Student: The target is arsenate reductase: MLTILHNPRCSTSRKALEAIEAAGVEVGVVRYLDTPLGEQAVLDLLDILEDAPGDLVRHDATFTDLGLTDADVDTPEKIADVLAEHPRLMQRPVVIAEDVAIIGRPVDRVAPFVEEHARPAE

The starting nanobody, numbered sequentially along its chain, is: QLQLVESGGGLVQPGGSLRLSCEASGSDSGLAYAAWYRQAPGKQRELVAWIIDVVIINYADSVKGRFTISRDNAKNTVYLQMNSLRPEDTAIYYCAAIERGSHRGPKHWGKGTPVTVSS

The two are predicted to dock like this:
């Protein structure tokens, strides 16, 4: 059983969801722009994320327009503060399998992750 | 040392309800990830439900709509409300969790609380 933190306007996020559905795995969809993660939820997510914590922050035009720098997102606590205030800056998709999560970028990471974690240990 | 202690198990008739509790102690950090597993006689341990914070929640299909996982961060406690219980729910129920701040630290396990659903 899986959860995807999903943005339906993002092609990579849509492709990730399609890959999970094609694997025949139960998936819960969280539209994180509609129901944003609070600071503690981001911290808890970072504690199970395989990717480096900084990878969860998008360095897009919004990041620049807010006047943010790398120093504003160089610890899990700062990352959680920024992402709770600005959910659009969260990288997507995020795929969560029990006690482990990845960022589904590139999207071809998703199918191997689903195969490894969505089934009982061999 | 994070320690997890389950309680609330017991004998219940089919259609009944139980509420399991998992109290975490021995750490000031709290839990980043918490889950309930169960192991029936002769079967492998299976995941029942998991929760991240209070907002990211998932369930096994076999319990969806009947079981509810929740947590109270102030009490450092995780709950499993089990409704409409069936004989197939008979198992030892285990709490599992990862400590906050551990960054993919080890999963800790409770000792389990037995649940028997029988007439």
């Amino acid at each position: 059983m899986l959860t995807i933190l999903h943005n339906p306007r993002c092609s990579t996020s849509r492709k990730a969801l399609e890959a999970i559905e094609a694997a025949g795995v139960e998936v819960g969809v969280v539209r994180y722009l509609d129901t944003p993660l609070g600071e503690q939820a981001v911290l808890d997510l970072l504690d199970i994320l395989e990717d480096a914590p900084g990878d969860l922050v998008r360095h897009d035009a919004t990041f620049t327009d807010l006047g943010l720098t790398d120093a504003d997102v160089d610890t899990p606590e700062k990352i959680a503060d920024v992402l709770a205030e600005h959910p659009r800056l969260m990288q997507r998709p995020v795929v969560i399998a029990e006690d482990v999560a990845i960022i589904g970028r590139p999207v071809d990471r998703v199918a191997p992750f689903v195969e490894e974690h969505a089934r009982p240990a061999e | 040392q994070l320690q997890l202690v389950e309680s609330g198990g017991g004998l219940v008739q089919p259609g009944g309800s139980l509420r399991l509790s998992c109290e975490a102690s021995g750490s000031d950090s709290g839990l980043a990830y918490a889950a309930w597993y169960r192991q029936a006689p002769g079967k492998q341990r299976e995941l029942v439900a998991w929760i991240i914070d209070v907002v990211i929640i998932n369930y096994a299909d076999s319990v969806k709509g009947r079981f509810t996982i929740s947590r109270d961060n102030a009490k450092n406690t995780v709950y499993l409300q089990m409704n409409s219980l069936r004989p197939e729910d008979t198992a030892i129920y285990y709490c599992a969790a990862i400590e906050r701040g551990s960054h993919r630290g080890p999963k800790h396990w409770g000792k389990g609380t037995p649940v028997t659903v029988s007439s």

Tutor: All structures and binding effects here are a model's predictions, plausible but not measured.

Student: Binder A32 rests against target D44 and D47, and binder W50 against target T3, I96 and E98. Is A32K with W50N bad news for binding?

Tutor: Yes, predicted binding suffers badly, so the start remains the working design. No reliable bound arrangement emerges, leaving no contacts to explain why. Lysine may crowd the target's helix, or asparagine may cover too little surface.

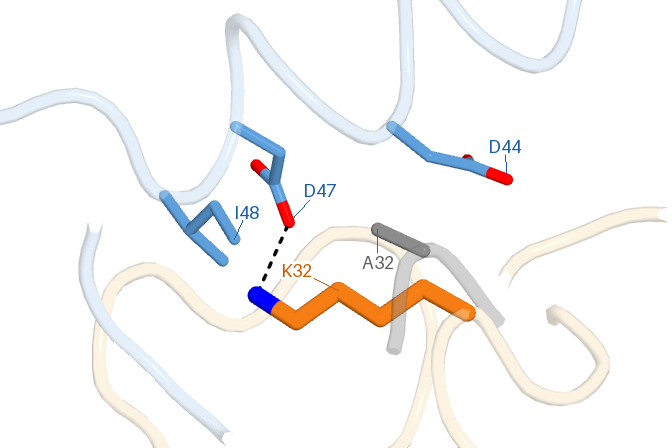
Binder change A32K, with the old side chain gray, the new one orange, and target D44, D47 and I48 blue. Throughout, dashed lines are the polar contacts of just the one model drawn; some don't hold up in repeat predictions, and the text doesn't count them.

Student: Binder Y33 lies against target E98 and D99, and binder A32 against target D44 and D47. Could A32S with Y33W weaken the interaction?

Tutor: Unlikely; it is expected to strengthen it greatly, and this becomes the working design. Serine adds a hydrogen bond to target D47. Tryptophan keeps tyrosine's contacts, reaches target I48 and hydrogen-bonds to the E98 backbone. Its larger ring and NH donor probably suit this partly hydrophobic, partly polar spot, though either change could contribute.

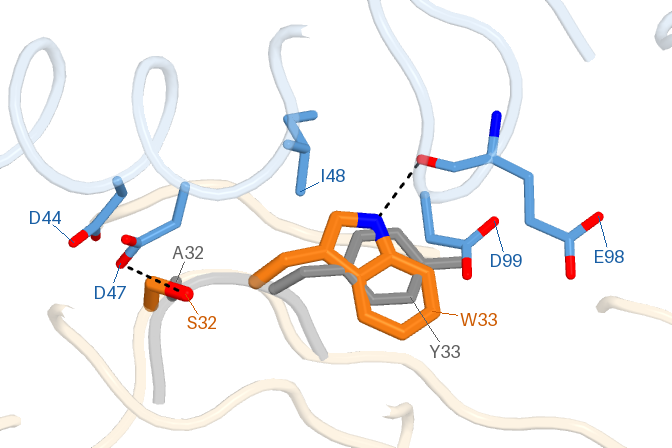
Binder changes Y33W and A32S beside target D44, D47, I48, E98 and D99.

Student: In CDR3, binder I98 grazes target I48 and D99, while binder K107 forms salt bridges with target E98 and D99. What happens if we go with I98K and K107H?

Tutor: Predicted binding gets much weaker, so neither stays. The new lysine meets target I48, and histidine hydrogen-bonds to target D99, but the salt bridges vanish. A mostly neutral histidine probably serves this acidic loop poorly.

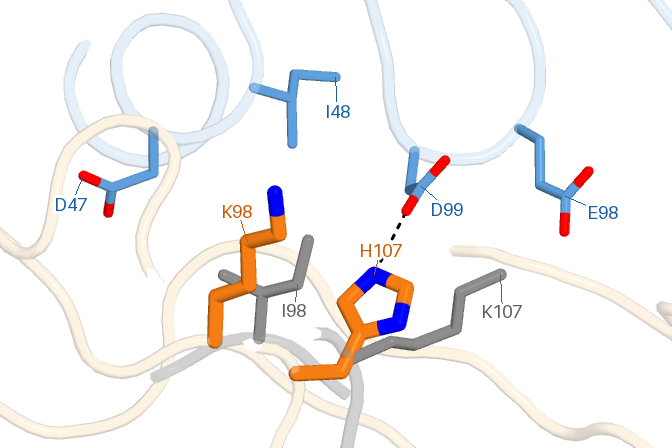
Binder changes K107H and I98K near target I48, E98 and D99.

Student: Binder Y59 only brushes target M1, and binder K107 has those salt bridges. After Y59L and K107Y, does binding go down?

Tutor: Yes, it is predicted to drop sharply, and the working design stands. Leucine stays at the margin, while tyrosine hydrogen-bonds to target D99. Losing the positive charge is again the likelier cause.

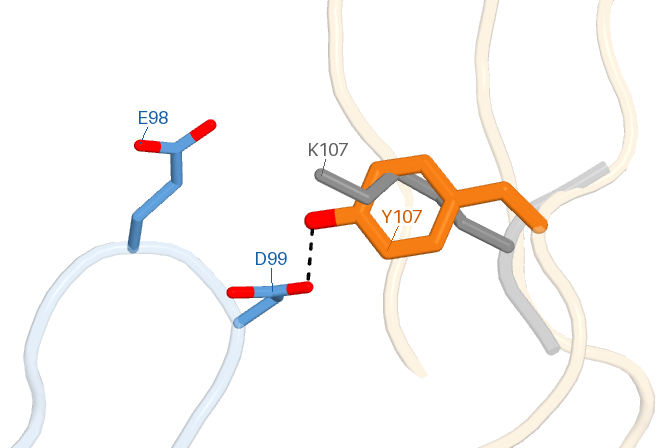
Binder change K107Y beside target E98 and D99.

Student: Binder R100 touches target Q40 and pairs with D44's charge. Binder R104 lies along target I48, L49 and E50, with a salt bridge to E50 and a backbone hydrogen bond to D47. Is R100Q with R104S an upgrade?

Tutor: No, a large predicted downgrade, so both arginines stay. Glutamine hydrogen-bonds to target Q40, and serine retains only the backbone bond. The lost salt bridges and packing probably account for it.

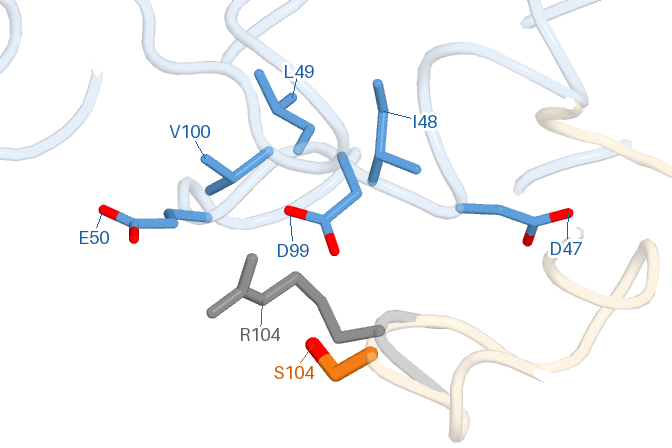
Binder change R104S near target D47, I48, L49 and E50.

Student: Binder S32 hydrogen-bonds to target D47, and binder W50 covers target T3, I96 and E98. Is S32N with W50Y bad news?

Tutor: No, the prediction is neutral news, and the working design is unchanged. Asparagine hydrogen-bonds to target D47 and the D44 backbone. Tyrosine leaves target I96 but touches M1 and E98 and hydrogen-bonds to T3. New polar bonds may offset lost hydrophobic contact.

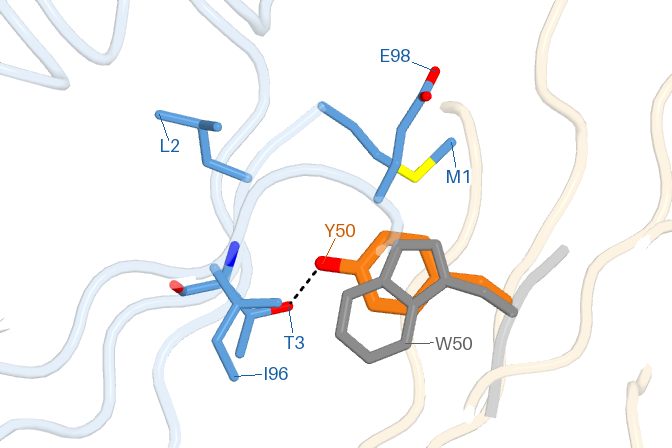
Binder change W50Y among target M1, T3, I96 and E98.

Student: Binder I56 touches target L37, and binder S32 still bonds to target D47. Could S32A with I56L weaken the interaction?

Tutor: Unlikely; predicted binding strengthens, and both changes enter the working design. Alanine gives up the hydrogen bond but still sits against target D44 and D47. Leucine reaches target V30 as well as L37, so its different branching may fit this hydrophobic patch better. The serine's bond appears dispensable.

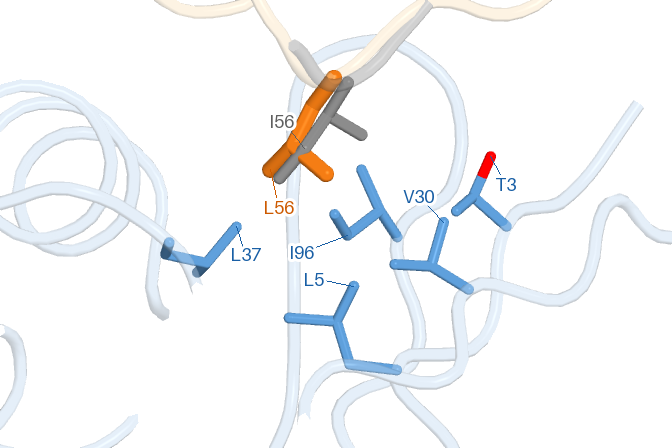
Binder change I56L near target L5, V30, L37 and I96.

Student: Binder W33 spans target I48, E98 and D99. Binder N58 touches target M1 and hydrogen-bonds to T3 and the L2 backbone. What happens with W33Y and N58W?

Tutor: Modelled binding gets far weaker, so both are dropped. Tyrosine loses target I48 and the bond to the E98 backbone, while the new tryptophan touches only target M1. Hydrogen bonds disappear at both sites, and either loss could matter.

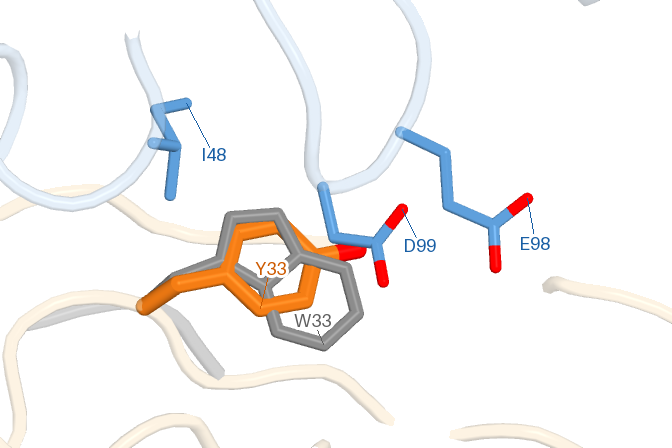
Binder change W33Y beside target I48, E98 and D99.

Student: Binder W50 now covers target M1, T3, I96 and E98, while binder R100 meets target Q40 and D44. After W50L and R100L, does binding go down?

Tutor: Yes, steeply in the prediction, so neither is kept. Binder L50 reaches only target M1, and binder L100 touches target L43 with no salt bridge. Leucine seems to replace neither a broad ring nor a charge.

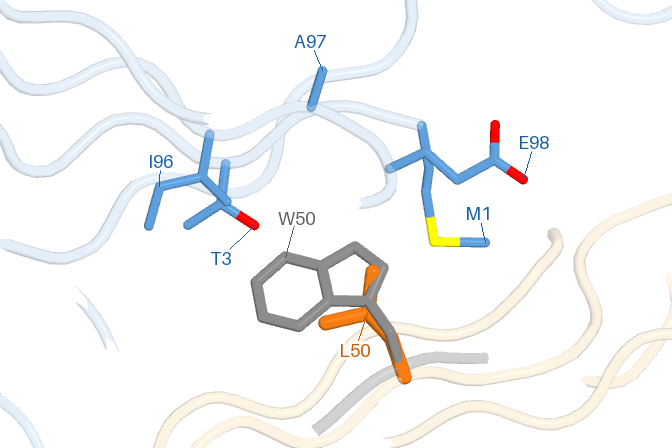
Binder change W50L among target M1, T3, I96 and E98.

Student: Binder A32 sits against target D44 and D47, and binder Y59 skims target M1. Is A32Y with Y59L an upgrade?

Tutor: No, a severe predicted downgrade, and the working design stands. The binder cannot be placed with confidence, so I can only infer that tyrosine is too bulky beside that helix.

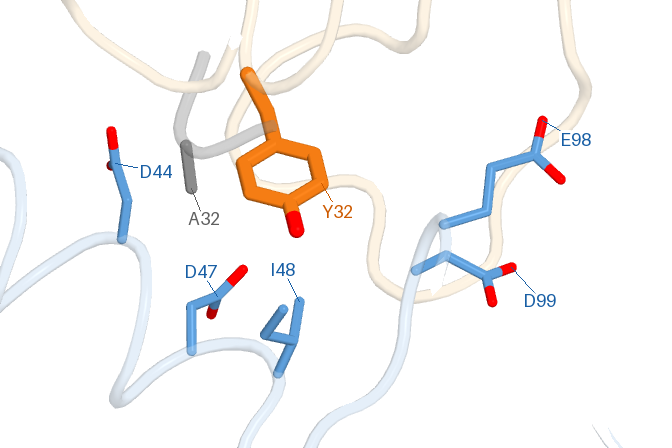
Binder change A32Y near target D44, D47 and I48.

Student: Binder R100 pairs with target D44, and binder R104 runs along target D47 through E50. Is R100N with R104W bad news?

Tutor: Yes, computed binding suffers greatly, so the arginines remain. There is no trustworthy complex to inspect, but removing positive charge opposite an acidic surface is a plausible cause.

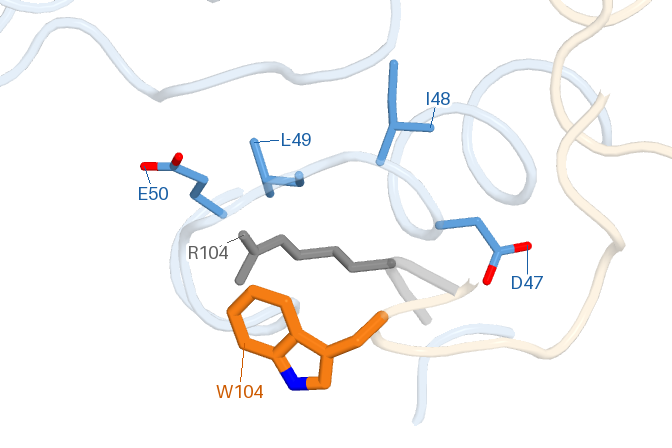
Binder change R104W, laid onto the earlier design's pose, near target D47, I48, L49 and E50.

Student: Binder I98 hardly reaches target I48 and D99, while binder K107 pairs with target E98 and D99. Could I98K with K107Y weaken the interaction?

Tutor: Yes, it is predicted to weaken it a great deal, so neither carries forward. The new lysine forms a salt bridge with target D99, and tyrosine hydrogen-bonds to target E98 and D99. However, binder W33 loses target I48, and binder R100 and R104 lose some packing. Apparently a charge nearby cannot simply stand in for binder K107.

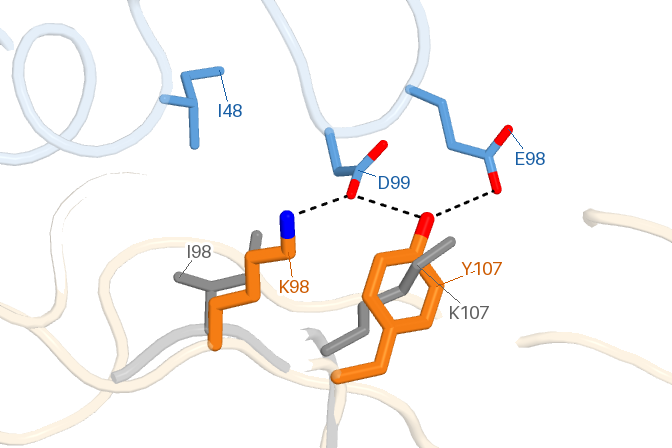
Binder changes K107Y and I98K beside target I48, E98 and D99.

Student: Binder W33 touches target I48 and bonds to the E98 backbone, and binder I52 touches target D44 and I48. What happens with W33M and I52L?

Tutor: Expected binding gets much weaker, and the working design stays. Methionine keeps target E98 and D99 without the hydrogen bond, while leucine meets target D44 and L45. Neither reaches target I48, which may be an important hydrophobic anchor.

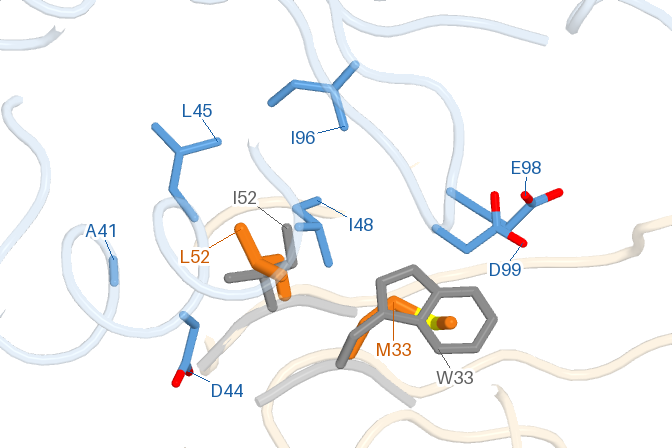
Binder changes I52L and W33M among target D44, L45, I48, E98 and D99.

Student: Binder L56 rests on target V30 and L37, and binder R100 on target Q40 and D44. After L56N and R100K, does binding go down?

Tutor: Yes, predicted binding falls a long way, so both are discarded. Lysine preserves the salt bridge to target D44 and hydrogen-bonds to Q40, but asparagine scarcely reaches target V30. I suspect the lost hydrophobic contact, though arginine's shape may matter too.

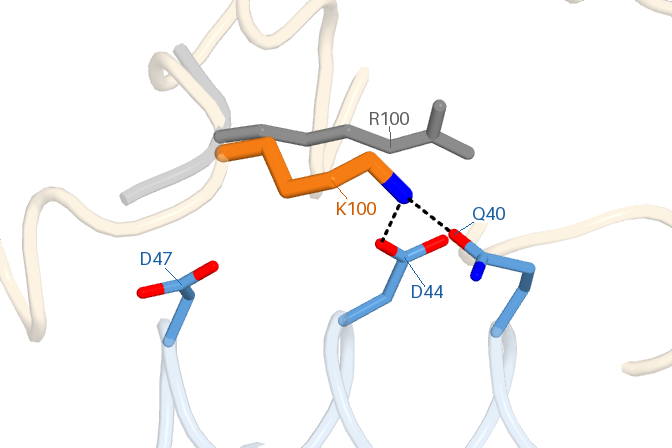
Binder change R100K near target Q40, D44 and D47.

Student: Binder I52 fits against target D44 and I48, with binder Y59 at the edge by target M1. Is I52W with Y59I an upgrade?

Tutor: No, a major predicted downgrade, so neither is adopted. Without a dependable complex the cause is uncertain, but tryptophan may be too large to fit against the helix.

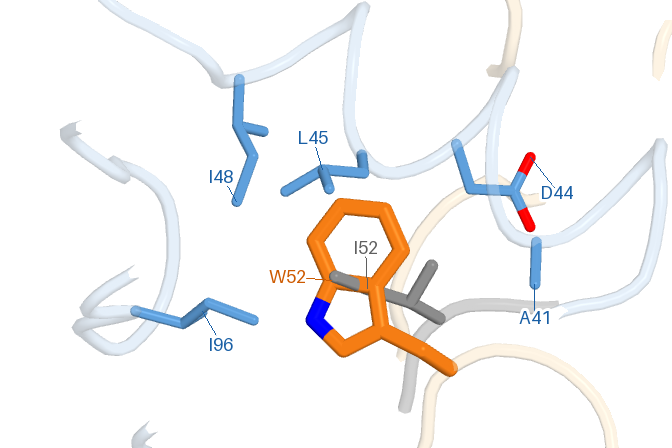
Binder change I52W among target A41, D44, L45, I48 and I96.

Student: Which design comes out best overall?

Tutor: The working design, carrying Y33W and I56L, is predicted to bind far better than the start: QLQLVESGGGLVQPGGSLRLSCEASGSDSGLAWAAWYRQAPGKQRELVAWIIDVVLINYADSVKGRFTISRDNAKNTVYLQMNSLRPEDTAIYYCAAIERGSHRGPKHWGKGTPVTVSS

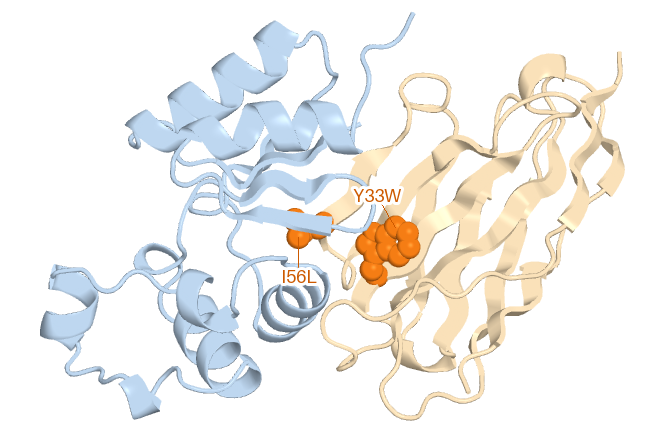
The final complex, with the target pale blue, the binder pale orange and side chains that differ from the start as orange spheres.

Student: So what does this target want from a binder?

Tutor: The predictions favor positive side chains facing its acidic surface: binder R100 at target D44, binder R104 near target E50, and binder K107 at target E98 and D99. They also favor tryptophan at binder 33, an aromatic ring at 50, isoleucine at 52 against target I48, and leucine at 56 against target V30 and L37. Binder N58 supplies hydrogen bonds to the target's first strand, and binder 32 seems best kept small.

They argue against bulk at binder 32 or 52, losing the rings at 33 or 50, a polar residue at 56, and removing or relocating CDR3's positive charges. Because the changes come in pairs, each single-position preference remains an inference.